# A nanobody against the thioesterase PaaI

The surface this nanobody covers on its target, the bacterial hydroxyphenylacetyl-CoA thioesterase PaaI, consists mostly of strands and their adjoining loops, with small hydrophobic side chains set among charged ones.

Target sequence: MQQQAEKVVKTMLEKDAYSRWLGIELVKIAPGTAVVRMKVRGEMLNGFGVCHGGITYALADSAFAFAANTQGRISMSIQNSISYTRQVQLDDLLTASAVESSPGDKIAVYDVIVTNQRNEEVALFRGTVYRTSKELIAHA

Starting nanobody: QVQLQESGGGLVQAGGSLRLSCAVSGISISILLLYWYRQAPGKQRELVAIINTDGTTLYADSAKGRFTISRDNTKNTVYLQMDNLKPEDTAVYYCNALLEEDDYWGQGTQVTVSS

The predicted pose of the binder on its target:
Amino acid sequence: MQQQAEKVVKTMLEKDAYSRWLGIELVKIAPGTAVVRMKVRGEMLNGFGVCHGGITYALADSAFAFAANTQGRISMSIQNSISYTRQVQLDDLLTASAVESSPGDKIAVYDVIVTNQRNEEVALFRGTVYRTSKELIAHA
Amino acid sequence: QVQLQESGGGLVQAGGSLRLSCAVSGISISILLLYWYRQAPGKQRELVAIINTDGTTLYADSAKGRFTISRDNTKNTVYLQMDNLKPEDTAVYYCNALLEEDDYWGQGTQVTVSS
Repeated sequence: MQQQAEKVVKTMLEKDAYSRWLGIELVKIAPGTAVVRMKVRGEMLNGFGVCHGGITYALADSAFAFAANTQGRISMSIQNSISYTRQVQLDDLLTASAVESSPGDKIAVYDVIVTNQRNEEVALFRGTVYRTSKELIAHA
Repeated sequence: QVQLQESGGGLVQAGGSLRLSCAVSGISISILLLYWYRQAPGKQRELVAIINTDGTTLYADSAKGRFTISRDNTKNTVYLQMDNLKPEDTAVYYCNALLEEDDYWGQGTQVTVSS
């Protein structure tokens, strides 16, 4: 499961140009969970000079997607919500920690906390997936 | 030199309780993002609980309603209270801490739940 989970997520990241462009790094991957990290860059700032909320969302969404697909079945996001609890600044190092909070064969729910380099909470995210029958990686 | 040392594991009958401790030295837990993980024989390591610096907690489904993560900054210690234990909770439990790019792990403590 952990070796499968890591293999699945690494495969997803290899083909995920958007997550790689964001600079998302895998920190810890295990069944039903993903911890990922990225650094906020200048092109990610809004017109007020703070990190665009869409960037924080993208990191949380990536952690959620990786966590949801750790078991190897392709899973699709069907509903997400995010609450921004602290501003994010240039050069912040963001960590998103996703955990499966409600498992299911077809519908599963994940909670994500996003923290900065001082481990202050910057966002809370909840996502729901629909699990397909398709495998991301064939089992050996 | 940061060190995490788990303790409090042991053998317990199903339905029983244990409190795990993770004593941290070399750094204050007040600035750490803290996790408990577990790994049963022949299985992949899995997340159990997260506690952040502000006290926000997240729990894996397997832990909800039975396990409580907490911290005592004055003792520089993280706890996992495990109630209503089941044989499937048998595993080595690991304390894990994150600060920026630093990812610290303890050596683990064995929990065995007899049926």

Every structure and outcome here is computed, so changes in binding reflect a model's view of each interface rather than a measurement. Numbering runs sequentially along each chain and follows no antibody scheme. All swaps are in the nanobody, and each mutant is built on and compared with the incumbent, the best design so far.

## 1. L98K

In CDR3, L98 rests against target T95, and its backbone hydrogen-bonds to target N119. What does a lysine do here?

It is predicted to impair binding severely, and no reliable complex emerges. A positive charge may be unwelcome so near target K28 and R37.

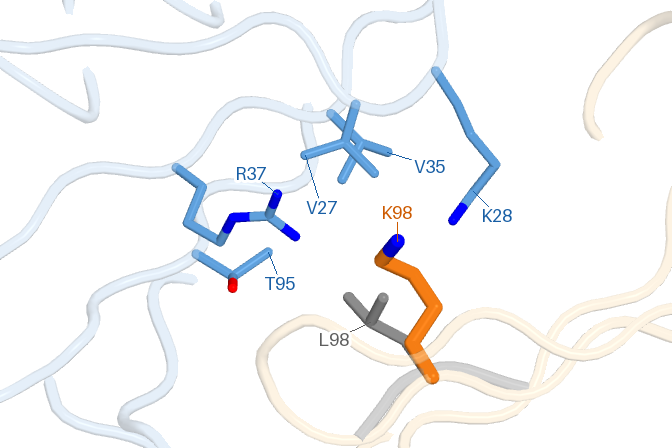
L98K, overlaid on the earlier pose, near target K28, R37 and T95, with the old side chain gray, the new one orange and the target's residues blue. Only one of the repeated predictions is pictured each time, with dashes for its possible hydrogen bonds; a bond that most other predictions lack is treated as absent in the text.

## 2. Y59E

Y59 in CDR2 only grazes target V99 and E100. How does glutamate compare?

The mutant underperforms in silico. E59 brushes target V99 and S101, while the nanobody's T56 loses its packing against target I113. The tyrosine may help position CDR2.

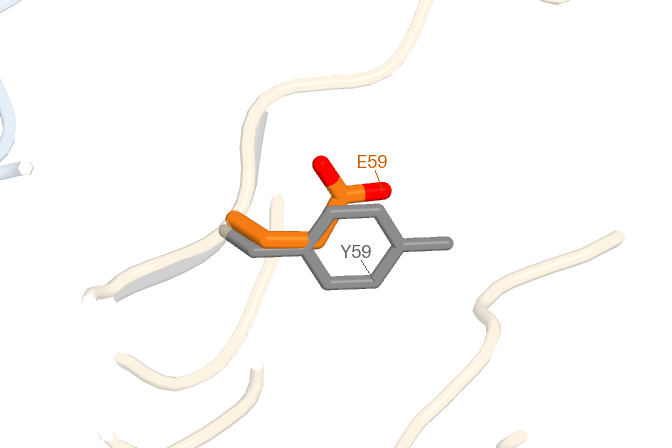
Y59E, with no target residue close enough to be drawn.

## 3. Y35D+Y59H+D103G

Y35 in CDR1 lies against target K28 and V35 and hydrogen-bonds to target S97. Y59 is peripheral, and D103 in CDR3 forms a salt bridge with target K28. What if all three change?

The predicted effect is strongly negative, with no dependable pose. Removing both an aromatic ring and a salt bridge from around that lysine is a plausible cause, though the swaps cannot be separated.

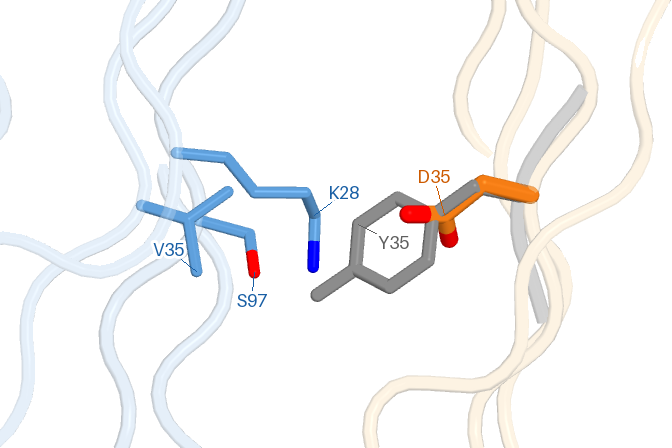
Y35D, overlaid on the earlier pose, with target K28, V35 and S97.

## 4. I31Q+L32T+D54K

In CDR1, the backbone of I31 hydrogen-bonds to target N119, which L32 just reaches. D54 in CDR2 sits near the like charge of target E121. How do two polar residues and a charge reversal fare?

They underperform badly in silico, and the model cannot place the nanobody with confidence. Any relief of repulsion may be outweighed by a disturbed CDR1, but no swap is tested alone.

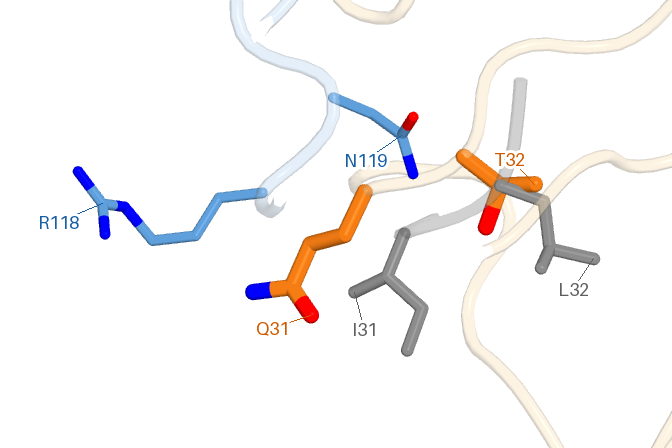
I31Q and L32T beside target R118 and N119.

## 5. E101W

The nanobody's E101, in CDR3, leans on target R37. What happens with tryptophan in its place?

Predicted binding falls sharply. W101 still meets R37 and also reaches target L93, so added contact is not enough. An acid probably complements the arginine better than a bulky neutral ring does.

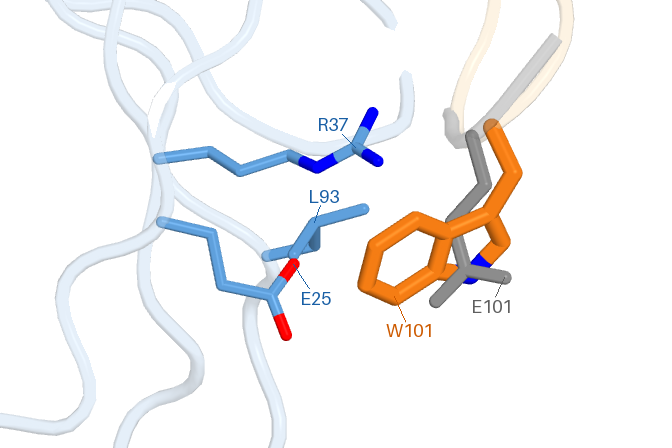
E101W with target E25, R37 and L93.

## 6. L32I+D54S+D103E

L32 skims target N119, D54 lies near target E121, and D103 pairs with target K28. What comes of three fairly conservative swaps?

The predicted effect is large and negative. Yet I32 still skims N119, S54 removes the like-charge pairing, and E103 keeps the salt bridge while packing against K28. The contacts do not explain the loss.

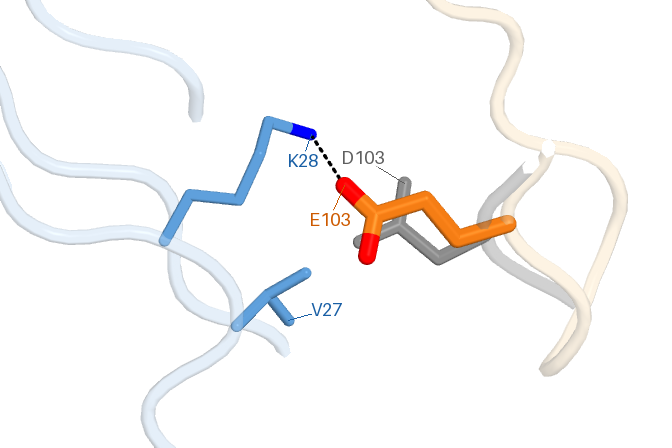
D103E with target V27 and K28.

## 7. I50T

I50 in CDR2 makes only faint contact with target S97. How does the smaller, more polar threonine do?

This mutant falls far below the incumbent in silico and has no trustworthy pose. The isoleucine may support the nanobody's binding face in a way that its slight target contact conceals.

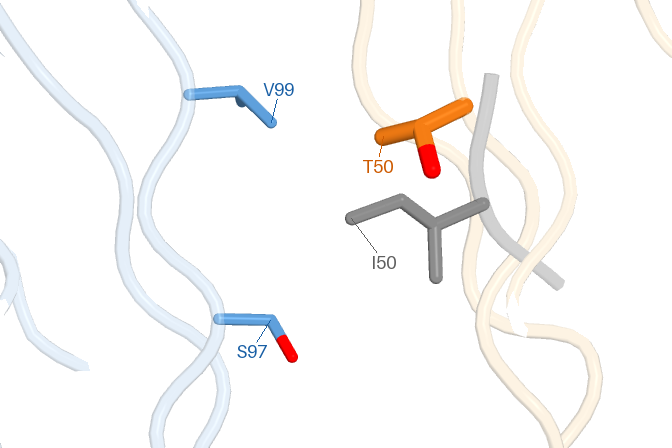
I50T near target S97 and V99.

## 8. L32F

L32 is at the fringe of target N119. What does an aromatic ring change?

It is predicted to impair binding. F32 stays at the fringe, but CDR3 contacts shift. The nanobody's E100 gains packing on target L93, and its E101 trades packing on target R37 for a salt bridge. Meanwhile N96 and L98 stop packing on target K28 and T95, respectively. The cost therefore seems indirect.

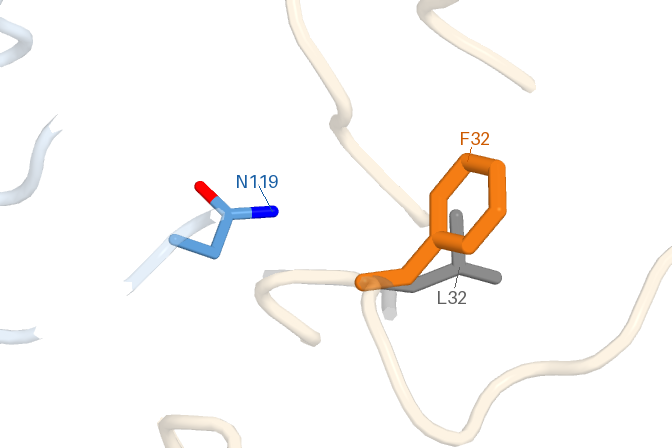
L32F beside target N119.

## 9. T53S

T53 in CDR2 sits against target N119 and hydrogen-bonds to its backbone. What follows from removing a methyl group?

The mutant outperforms in silico and becomes the incumbent. S53 hydrogen-bonds to the backbone of target R118, N119 and E120, and adds a backbone-to-backbone bond with N119.

Its neighbor D54 now forms a salt bridge with target R86, packs on target E120, and bonds to the backbone of target E121 instead of facing its charge. The gain plausibly comes from a better seating of this whole CDR2 segment.

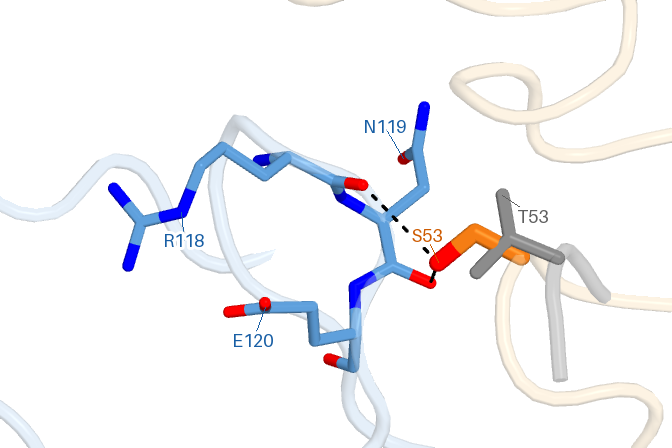
T53S with target R118, N119 and E120.

## 10. T56H

T56 in CDR2 rests on target I113 and hydrogen-bonds to target E121. What difference does histidine make?

Predicted binding is essentially unchanged, so T56 stays. H56 keeps both interactions and reaches target L124, while L98 picks up target V27. Either side chain can donate a hydrogen bond, which may be why they perform alike.

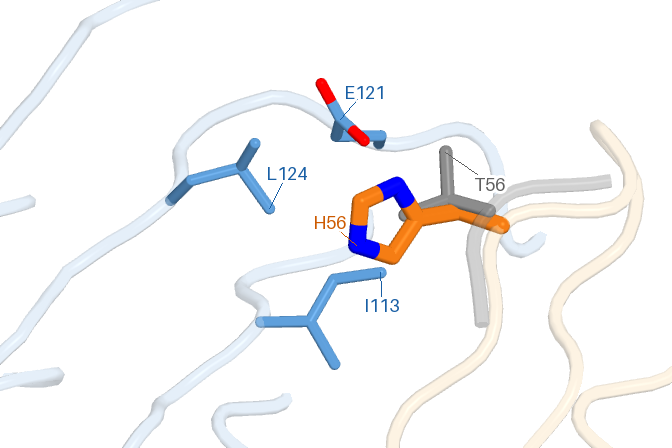
T56H with target I113, E121 and L124.

## 11. L98D

L98 still lies against target T95, with its backbone bonded to target N119. How does a negative charge fare here?

Aspartate is predicted to impair binding heavily, leaving no credible pose. Since lysine also fares poorly, charge repulsion cannot be the whole story. This position more likely needs a nonpolar side chain.

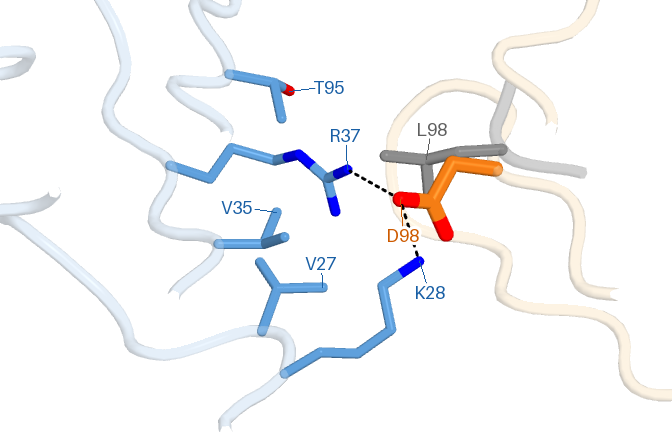
L98D among target V27, K28, V35, R37 and T95.

## 12. L32W+S53V+D54E

L32 grazes target N119, S53 bonds to the backbone of the target's R118–E120 loop, and D54 pairs with target R86. What do three larger side chains do?

The predicted effect is about neutral, and the incumbent stays. W32 remains marginal, and E54 preserves the aspartate's contacts. V53 gives up the hydrogen bonds but packs on target N119 and E120. Serine's bonds thus appear replaceable in this combination, though opposing effects could be cancelling.

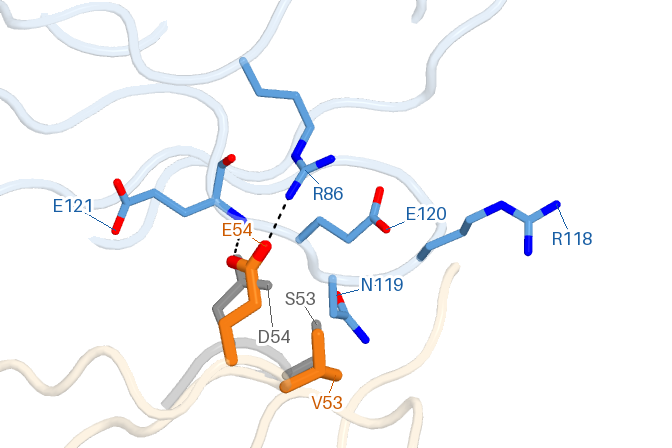
D54E and S53V with target R86 and the R118–E121 loop.

## 13. L32K+L58S+D103E

L58 in CDR2 nestles among target V99, D111, V112 and I113. L32 brushes target N119, and D103 pairs with target K28. How does the interface respond to this trio?

The mutant underperforms by a wide margin in silico, without a reliable pose. Serine would leave the largely hydrophobic patch poorly covered. However, D103E also appears in the much weaker prediction for mutant 6, so the cause remains open.

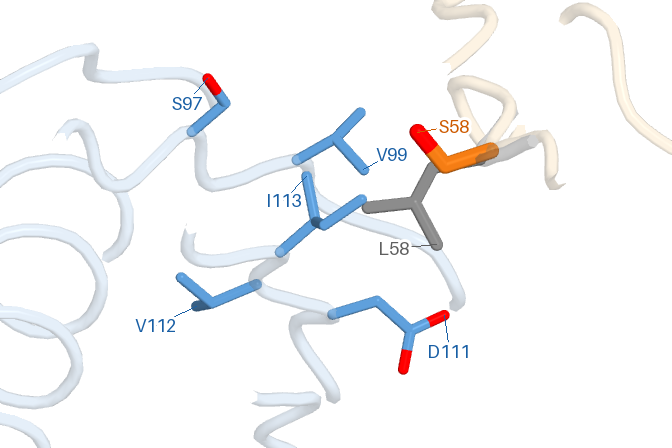
L58S, overlaid on the earlier pose, near target V99, D111, V112 and I113.

## 14. Y35I

Y35 covers target K28 and V35 and hydrogen-bonds to target S97. What does isoleucine offer instead?

The predicted effect is steeply negative, and the pose becomes uncertain. Isoleucine is hydrophobic but lacks tyrosine's reach, flat ring and hydroxyl. Together with mutant 3, this suggests that the site depends on some of those features.

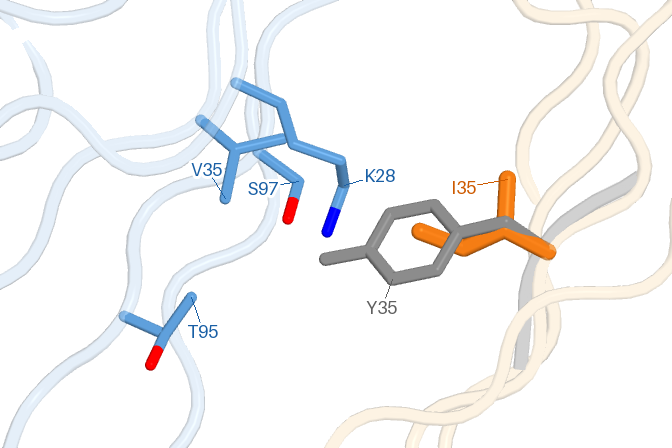
Y35I, overlaid on the earlier pose, with target K28, V35, T95 and S97.

## 15. L32Y+D54P+Y59I

L32 lightly touches target N119, and Y59 skirts target V99 to S101. D54 engages target R86, E120 and E121. What happens when these are exchanged together?

Binding is predicted to suffer greatly, and no convincing complex forms in the model. Proline cannot make the salt bridge and could distort CDR2, although the other swaps may contribute.

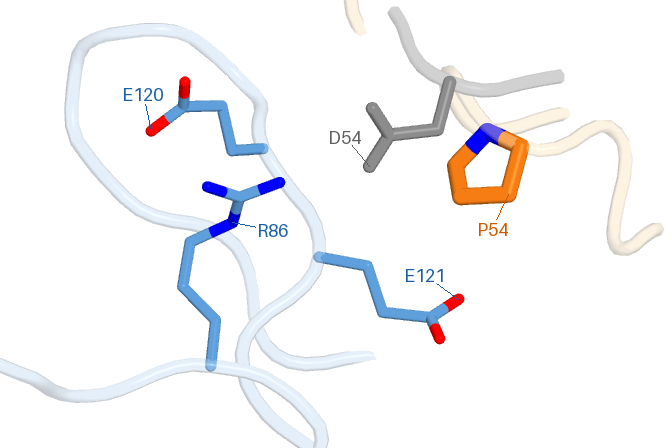
D54P with target R86, E120 and E121.

## 16. L33Y+L58V+L99I

L33 in CDR1 presses against target N119, L58 covers the patch around target V99 and I113, and L99 in CDR3 grazes target Q117 and N119. How do these replacements for three leucines fare?

They underperform drastically in silico, with no settled pose. Tyrosine may crowd the target loop, or valine may underfill the patch, but this mutant cannot distinguish such causes.

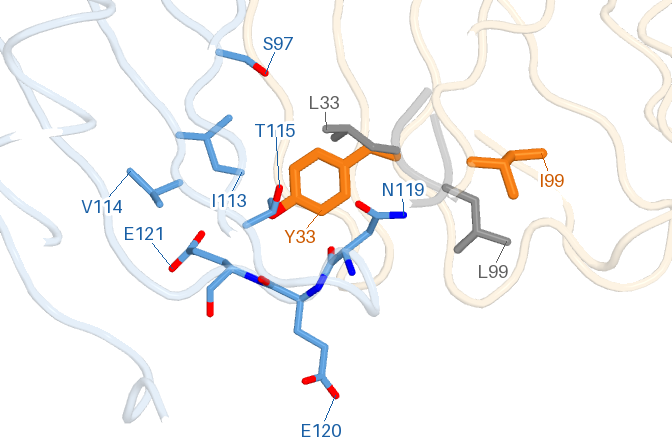
L33Y and L99I, overlaid on the earlier pose, near target I113, T115 and N119.

## 17. L32S+L58V+L99S

L32 and L99 both skim target N119, with L99 also near target Q117, while L58 sits in its patch. What if all three shrink?

The predicted effect is negative. S32 stays peripheral, and V58 keeps target V99 and I113 but loses D111 and V112. The backbone of S99 bonds to target R37. L98 gains target V27 and R37 but loses its bond to N119, and the nanobody's E100 leaves target Q117.

Thinner packing at position 58 and a shifted CDR3 could both matter. A pose survives with valine, so L58V alone is unlikely to explain mutant 16.

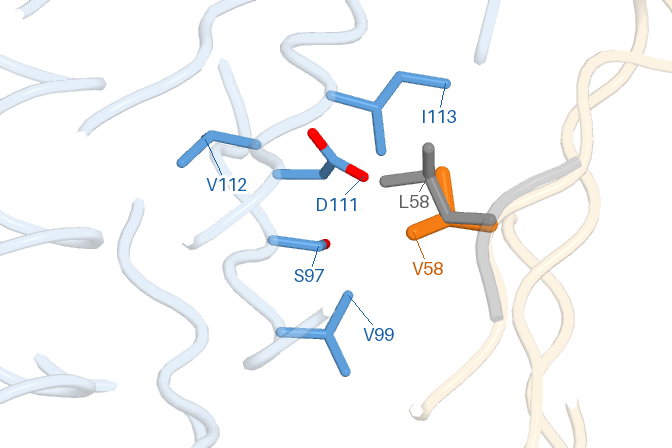
L58V near target V99, D111, V112 and I113.

## 18. L32A+D54E+L99R

L32 and L99 lie at the edge of target N119, and D54 forms the salt bridge to target R86. What do alanine, a longer acid and arginine bring?

The combination is predicted to improve binding and becomes the incumbent. A32 remains marginal, and R99 has no persistent target contact. E54 keeps the aspartate's interactions, though it approaches the like charge of target E120.

Elsewhere, I31 gains packing on target R118 and L98 on target V27. The backbone of the nanobody's E101 bonds to target R37, while its E100 leaves target Q117. The benefit may come from loop readjustment, and no single swap can claim it.

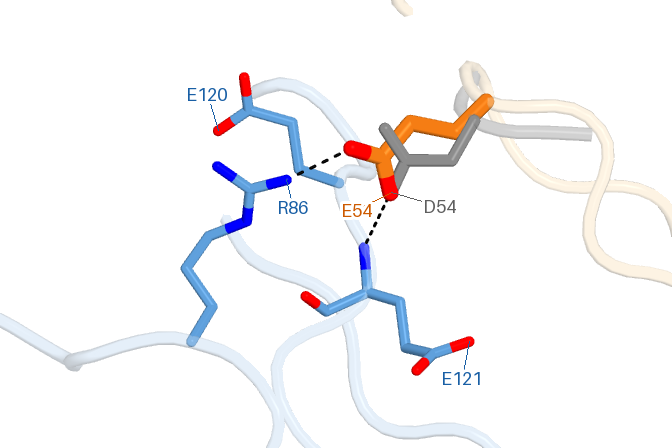
D54E with target R86, E120 and E121.

## What this target wants

The best design overall is mutant 18, which carries L32A+T53S+D54E+L99R relative to the start. It far outperforms the starting nanobody in silico, and its interface is predicted with confidence.

Final nanobody: QVQLQESGGGLVQAGGSLRLSCAVSGISISIALLYWYRQAPGKQRELVAIINSEGTTLYADSAKGRFTISRDNTKNTVYLQMDNLKPEDTAVYYCNALREEDDYWGQGTQVTVSS

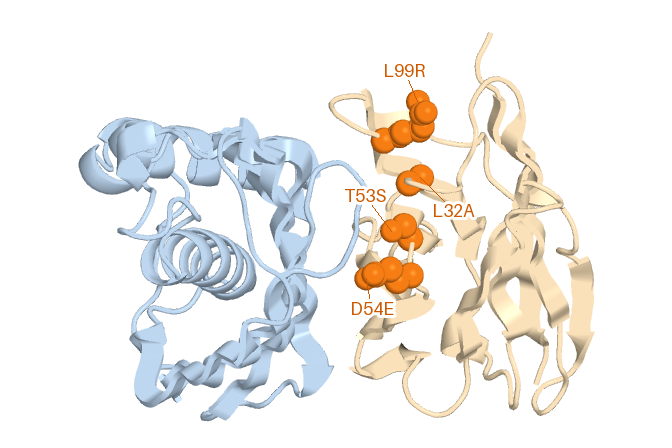
The final complex, with the target pale blue, the nanobody pale orange and the side chains that differ from the start as orange spheres.

On the target's strands, the predictions favor tyrosine at nanobody position 35, against target K28, V35 and S97, and nonpolar leucine at 98. They favor keeping an acid at 101 beside target R37 and, on evidence from combined swaps only, D103 opposite target K28 and L58 over target V99 and I113. Framework Y37, Q44 and L47 also contact the target but are untested.

Along the target's R118–E121 loop, the predictions prefer serine to threonine at nanobody position 53, with an acid at 54 to meet target R86. Position 56 accepts threonine or histidine as a partner for target E121. Alanine at 32 and arginine at 99 are supported only as a package with E54.

The predictions argue against either charge at 98, losing the ring at 35, tryptophan at 101 and phenylalanine at 32. They also discourage treating lightly contacting residues as free to change, since both I50T and Y59E are predicted to weaken binding.